Editing a minibinder against a KTSC domain-containing protein

Target, a KTSC domain-containing protein from Gammaproteobacteria, or one domain of it: MTKYRNLNGNSSVAGYEITPYHIDIVFNDNSLYRYDYGVTGQSHVETMKSLALRGWGLCSYIQRFVKKKYAAKSKYLSI

Starting binder, 85 residues: QNTYKLTRKEMLYFSEEFEEIAEEYMEKGDDHKAAAAGAFSVILGELAEQAEVETINTSDYNLPEDLVEKFKEIVEEFRKEKENQ

In silico complex, binder last:
């Protein structure tokens, strides 16, 4: 899991993992969401990858434009 | 023109305009342009949280050419209205 840089300093996103066809996002509450081409859509997923790598706007983009269009939700446990 | 020096007020205003543009493209089914406009909207909003003034270059934001033209129009219209105040 890659640490989200959070250049704005107030994002709820803690980390992400990028694969060819999805992005996984871990939030500060340890929730894990998978966003994929099938459920979320390719344009959203590719945009979220770009925002994740940039370190700006990822959480806001999800809340405003992606909302509940995730393929899976679970709990992320790290030591 | 691809480079803009934007105030916090302008960044917030243009962020809201691009949110509306993104919603319009979502309704039309143009997912690529909707996502591009949405990303630009959220970036502008977060930049406004961090600074009173930012310099941006629209070529850095992967905007389709018609959205680059739309942004130019919105900036010109907003600044023209400000001249009348």

The target site offers nonpolar surface at Leu51, Tyr61 and Phe65 in its helices, with Ser43, Thr47, Arg54, Ser60 and Arg64 alongside. Its loops contribute Asn8, Asn10, Trp56 and Gly57. The binder meets it mainly through helix 2, helped by helix 1 and loop residues. All structures and binding effects here are computed, not measured.

Predicted affinity for binder edits A22V, L47R and Y61F: a large decline from the starting design. Originally, Ala22 in helix 1 rests on target Phe65, Leu47 in helix 2 on target Trp56, and loop residue Tyr61 on target Arg54. The mutant cannot be placed reliably. Putting a charge into a nonpolar contact may hurt, but no edit is isolated.

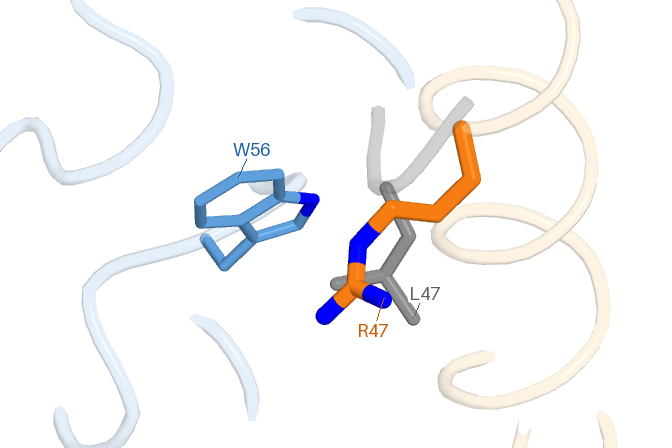
L47R beside target Trp56, with the old side chain gray, the new one orange and the target blue. The close-ups each come from a single predicted structure, whose polar contacts are dashed; the text goes by what most predictions agree on, which may be fewer bonds.

The mutant with D31T, I43Y and Q50A is assessed next, and its predicted binding is far weaker than the start's. In helix 2, Asp31 grazes target Ser43 and Ile43 lies against target Leu51 and Arg54. Loop residue Gln50 hydrogen-bonds to target Asn8, which alanine's side chain cannot do. Tyrosine may also be too bulky, though no dependable complex emerges to show it.

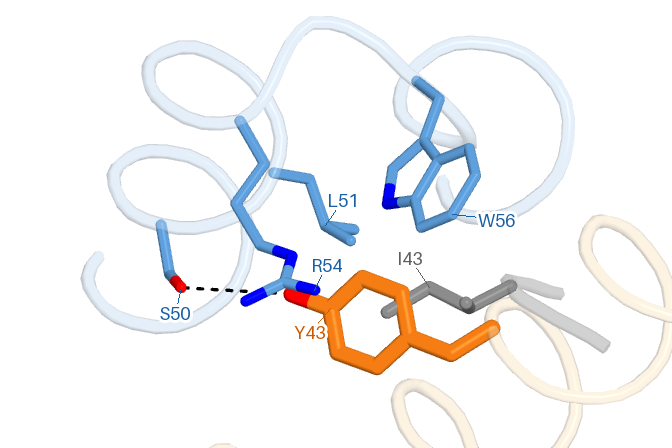
I43Y near target Leu51, Arg54 and Trp56.

Predicted binding verdict, L47M and Q50P: improved. Met47 and Pro50 both keep contact with target Trp56, while hydrogen bonds from Gln50 to target Asn8 and from the His32 backbone to target Ser43 disappear. Flexible methionine and the proline ring may suit the flat indole well enough to compensate. This becomes the best design so far.

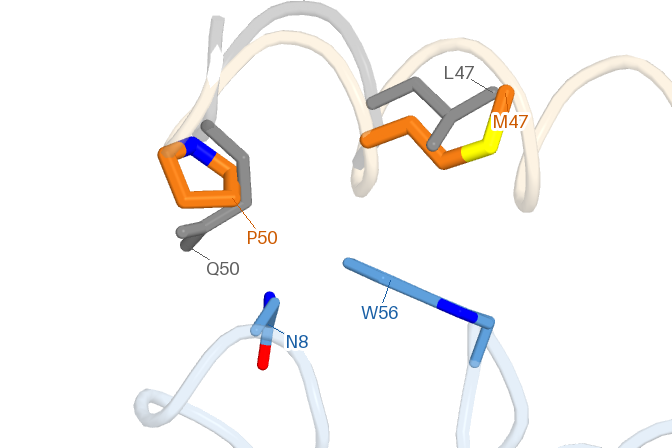
Q50P and L47M with target Asn8 and Trp56.

Expected affinity with E19Q, A39M and E49K: a decline from the best design so far. In helix 2, Met39 presses against target Thr47, Ser50, Leu51 and Arg54, where alanine made only light contact. However, Gln19 in helix 1 trades a salt bridge with target Arg64 for contact with target Phe65, and Lys49 loses Glu49's hydrogen bonds to target Asn8 and Asn10. The added packing apparently does not offset these losses.

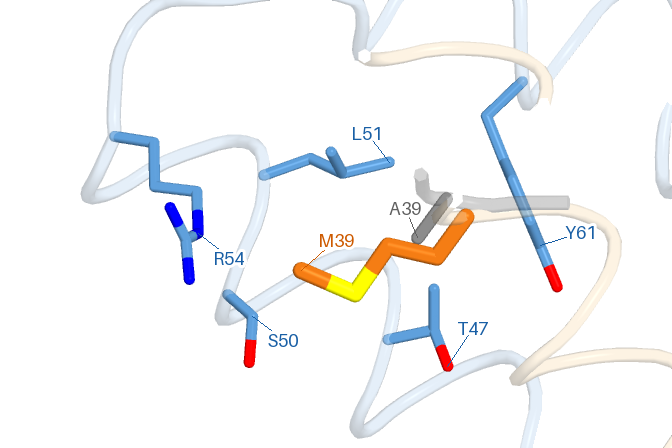
A39M among target Thr47, Ser50, Leu51 and Arg54.

For the mutant with D31T and E46T, modelled binding is far weaker than that of the best design so far. Asp31 is peripheral, but Glu46 in helix 2 hydrogen-bonds to target Ser60 and the target Gly57 backbone. Short, uncharged threonine probably cannot do the same, although the mutant's placement is uncertain.

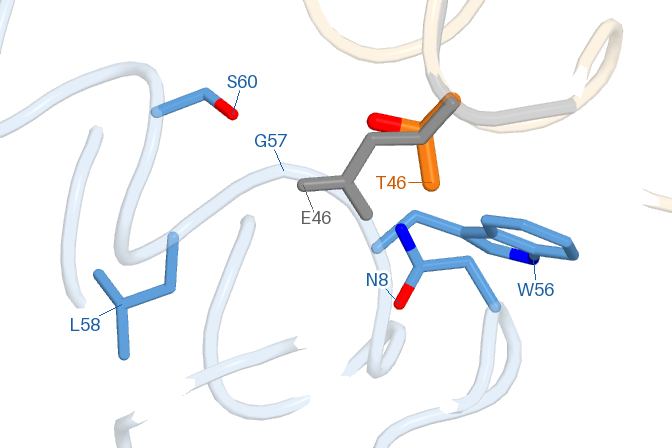
E46T laid onto the earlier pose, near target Asn8, Trp56, Gly57 and Ser60.

Computed binding verdict, A39L, E49I and D60E: worsened. Leu39 sits more fully against target Thr47 and Leu51 than alanine does, but binder Val42 and Ile43 lose that leucine, suggesting that bulk here displaces neighbours. Ile49 gives up the hydrogen bonds to the target asparagines, and loop residue Glu60 lacks Asp60's backbone bond to target Arg54.

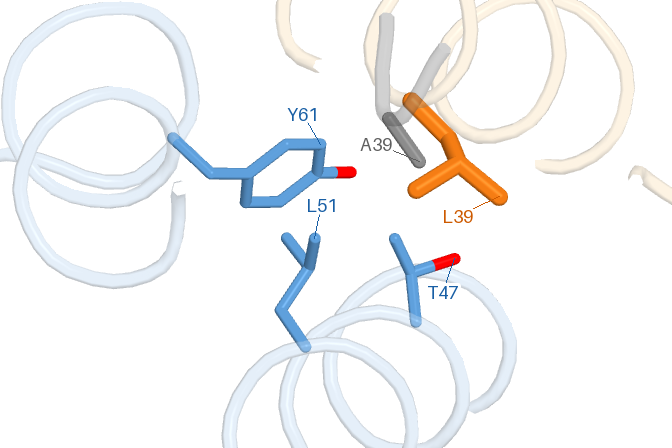
A39L with target Thr47, Leu51 and Tyr61.

Predicted affinity with D31P, A39H and E49D: a steep decline. No trustworthy complex is available to explain it. Proline could disturb helix 2, histidine could crowd target Leu51, and the shorter Asp49 might fall short of target Asn8 and Asn10.

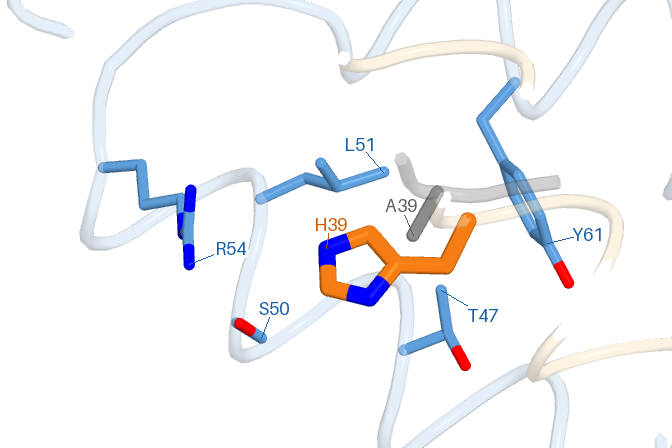
A39H among target Thr47, Leu51, Arg54 and Tyr61.

The next mutant carries S41N, E46V and E49L, all in helix 2, and is expected to bind far more weakly than the best design so far. Ser41 only brushes target Arg64, whereas both glutamates hydrogen-bond to the target loops. Nonpolar side chains cannot replace those bonds, a plausible cause, though the new contacts remain unresolved.

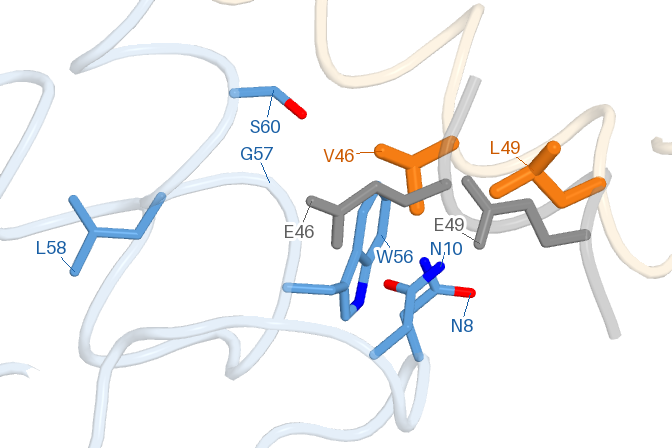
E46V and E49L near target Asn8, Asn10, Gly57 and Ser60.

Modelled binding verdict, E23F, I43V and D46 in place of glutamate (E46D): improved. In helix 1, Glu23 has no lasting partner, while Phe23 meets target Phe65 as binder Met26 loses it. Val43 keeps target Trp56 but leaves target Leu51 and Arg54. Asp46 retains the bond to target Gly57, drops target Ser60 and gains a backbone hydrogen bond to target Asn8. The aromatic pairing and shorter acid may both help. All three edits carry forward.

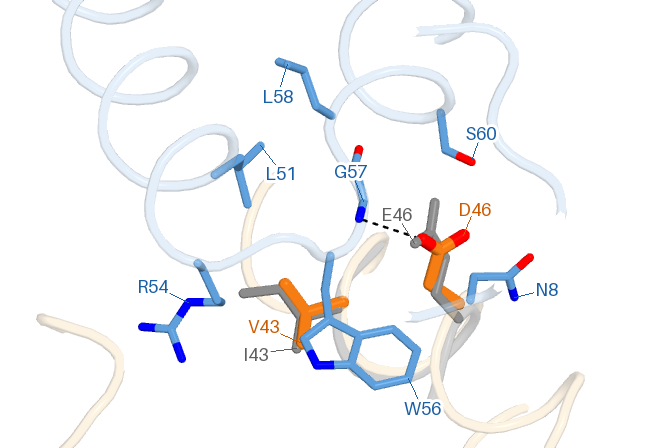
E46D and I43V with target Asn8, Leu51, Trp56, Gly57 and Ser60.

Computed affinity with the reversions F23E, D46E and P50Q: a decline from the new best design so far. Glu46 regains its hydrogen bond to target Ser60 and Gln50 its bonds to target Asn8, but Glu23 lets go of target Phe65. The restored bonds seem worth less than what they replace, even with binder Met26 back in contact.

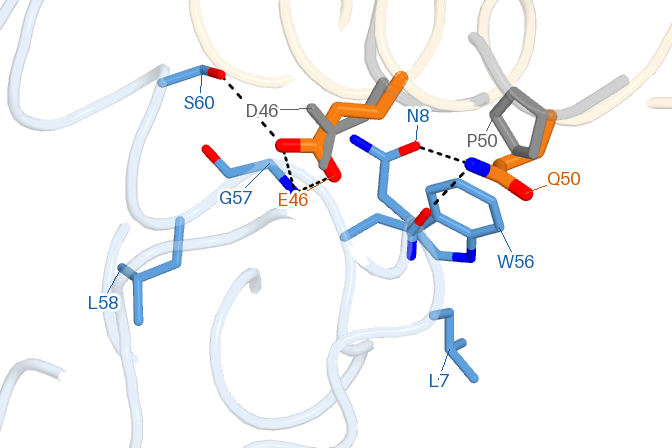
D46E and P50Q near target Asn8, Trp56, Gly57 and Ser60.

With A35V and A39M, predicted binding is far weaker than that of the best design so far. Both alanines face the target from helix 2, Ala35 at target Ser43 and Ala39 near target Thr47 and Leu51. The mutant finds no convincing fit, perhaps because larger side chains hold the helix away.

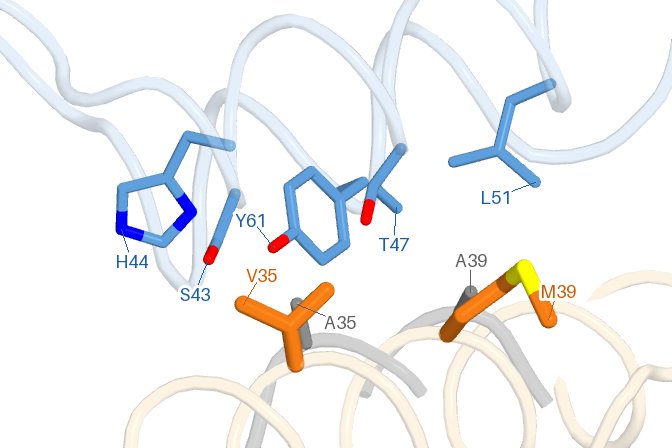
A35V and A39M facing target Ser43, Thr47 and Leu51.

Expected binding verdict, V43L, D46M and M47I: greatly worsened. Leu43 adds contact with target Leu51 and Arg54, and Ile47 stays on target Trp56. Met46 fills the aspartate's place without its hydrogen bonds, while binder Glu49 loses its bond to target Asn8 and binder Pro50 leaves target Trp56. Packing alone appears a poor substitute for polar anchoring on these loops.

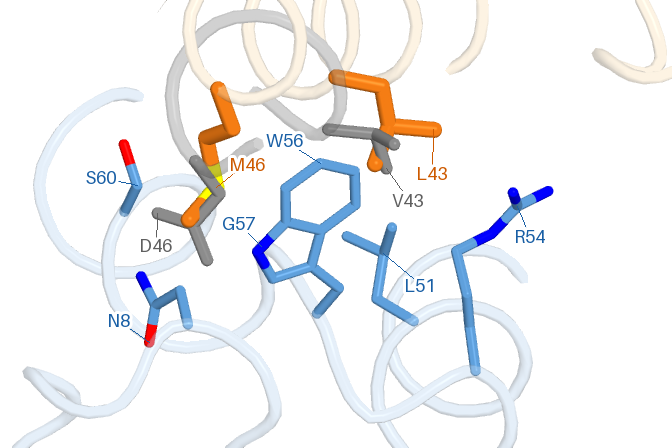
D46M and V43L with target Asn8, Leu51, Arg54, Trp56 and Gly57.

Modelled affinity with F23Y, A35F and Y61D: a large decline. The bound arrangement is unclear. Tyr23 preserves a ring for target Phe65, but Phe35 may be too large beside target Ser43, and Asp61 removes the ring that lay against target Arg54.

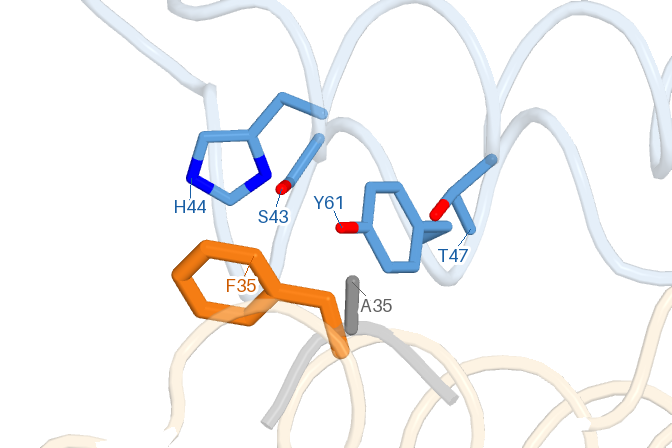
A35F near target Ser43, His44, Thr47 and Tyr61.

The mutant with K5R, L12K and H32K has computed binding on par with the best design so far, and is not kept. Binder positions 5 in strand 1 and 12 in helix 1 have no persistent target contact before or after. Lys32 in helix 2 skims target Ser43 as histidine does, consistent with a peripheral role.

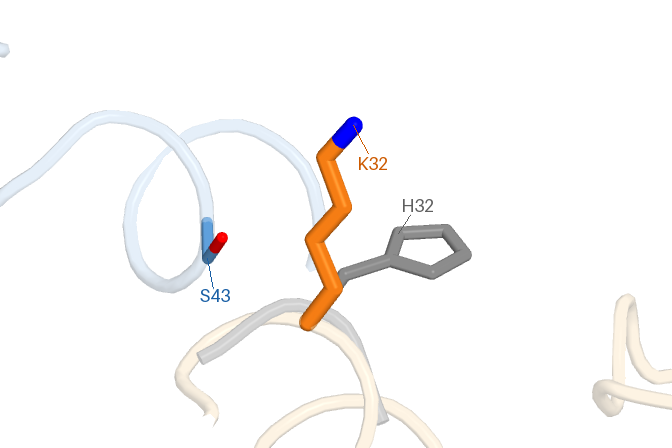
H32K beside target Ser43.

Predicted binding verdict, E19D, A35L and V43F: much worsened. Without a reliable complex, the reasons are tentative. Asp19 may be too short for the salt bridge to target Arg64, while Leu35 and Phe43 may crowd target Ser43 and Trp56.

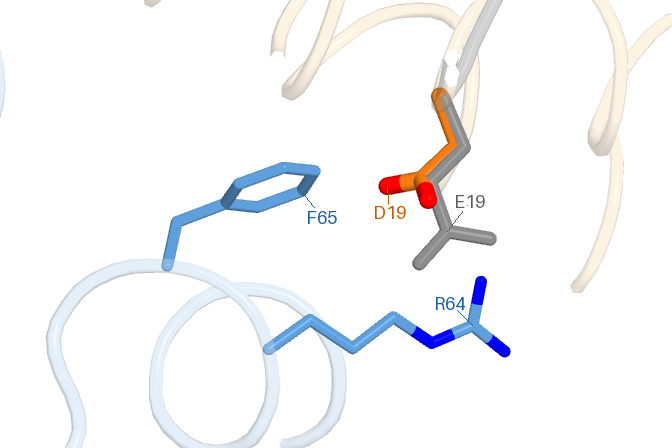
E19D laid onto the earlier pose, with target Arg64 and Phe65.

Expected affinity with D46E and M47Q: a sharp decline. Glu46 still hydrogen-bonds to the target, but polar Gln47 hardly reaches target Trp56, and binder Val43 and Pro50 lose that ring too. Since earlier leading designs carry Glu46, losing the nonpolar cover over the tryptophan is the likelier cause.

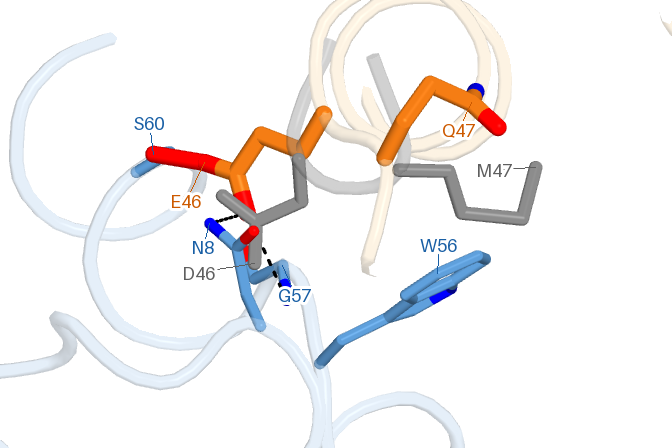
D46E and M47Q with target Asn8, Trp56, Gly57 and Ser60.

For the mutant with V42A, V53E and T58I, predicted binding is stronger than that of the best design so far. Ala42 in helix 2 gives up target Leu51 but stays against target Gly57, Ser60 and Tyr61. Binder Ser41 gains a hydrogen bond to target Arg64, and binder Pro50 reaches target Asn8. Positions 53 in strand 2 and 58 in a binder loop make no lasting target contact either way. The smaller alanine may let the helix settle closer, though it is not tested alone. All three edits are kept.

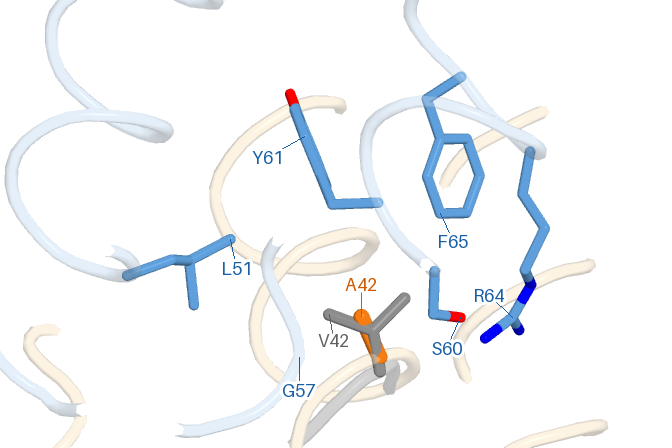
V42A among target Leu51, Gly57, Ser60, Tyr61 and Arg64.

The overall best design combines E23F, V42A, I43V, E46D, L47M, Q50P, V53E and T58I, and is predicted to bind far better than the start, with a confidently modelled interface.

Final binder: QNTYKLTRKEMLYFSEEFEEIAFEYMEKGDDHKAAAAGAFSAVLGDMAEPAEEETINISDYNLPEDLVEKFKEIVEEFRKEKENQ

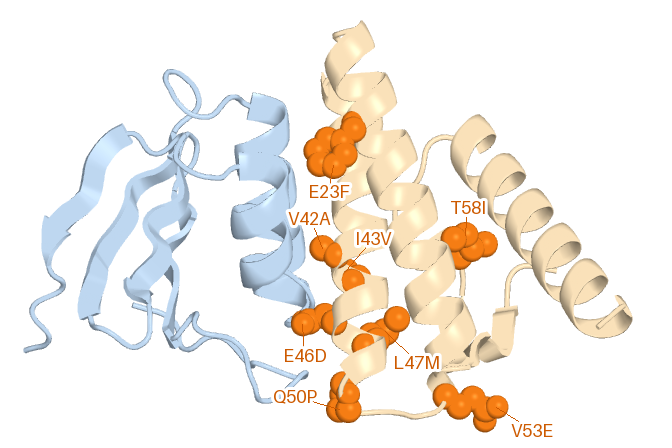
The final complex, with the target pale blue, the binder pale orange and side chains that differ from the start as orange spheres.

Because the edits come in groups, preferences at single positions are inferences. The predictions favor an acid at binder position 46, aspartate in the best design, bonding to target Asn8 and Gly57, with binder Glu49 also holding that asparagine. They favor nonpolar cover for target Trp56 from Val43, Met47 and Pro50, and for target Phe65 from Ala22 and Phe23. Binder Glu19 and Ser41 engage target Arg64, while the binder's Asp60 backbone and Tyr61 ring meet target Arg54.

Along helix 2, the predictions favor alanine at positions 35, 39 and 42. They argue against added bulk at 35 or 39, aromatic rings at 43, polar or charged side chains at 47, and removing the acids at 46 and 49.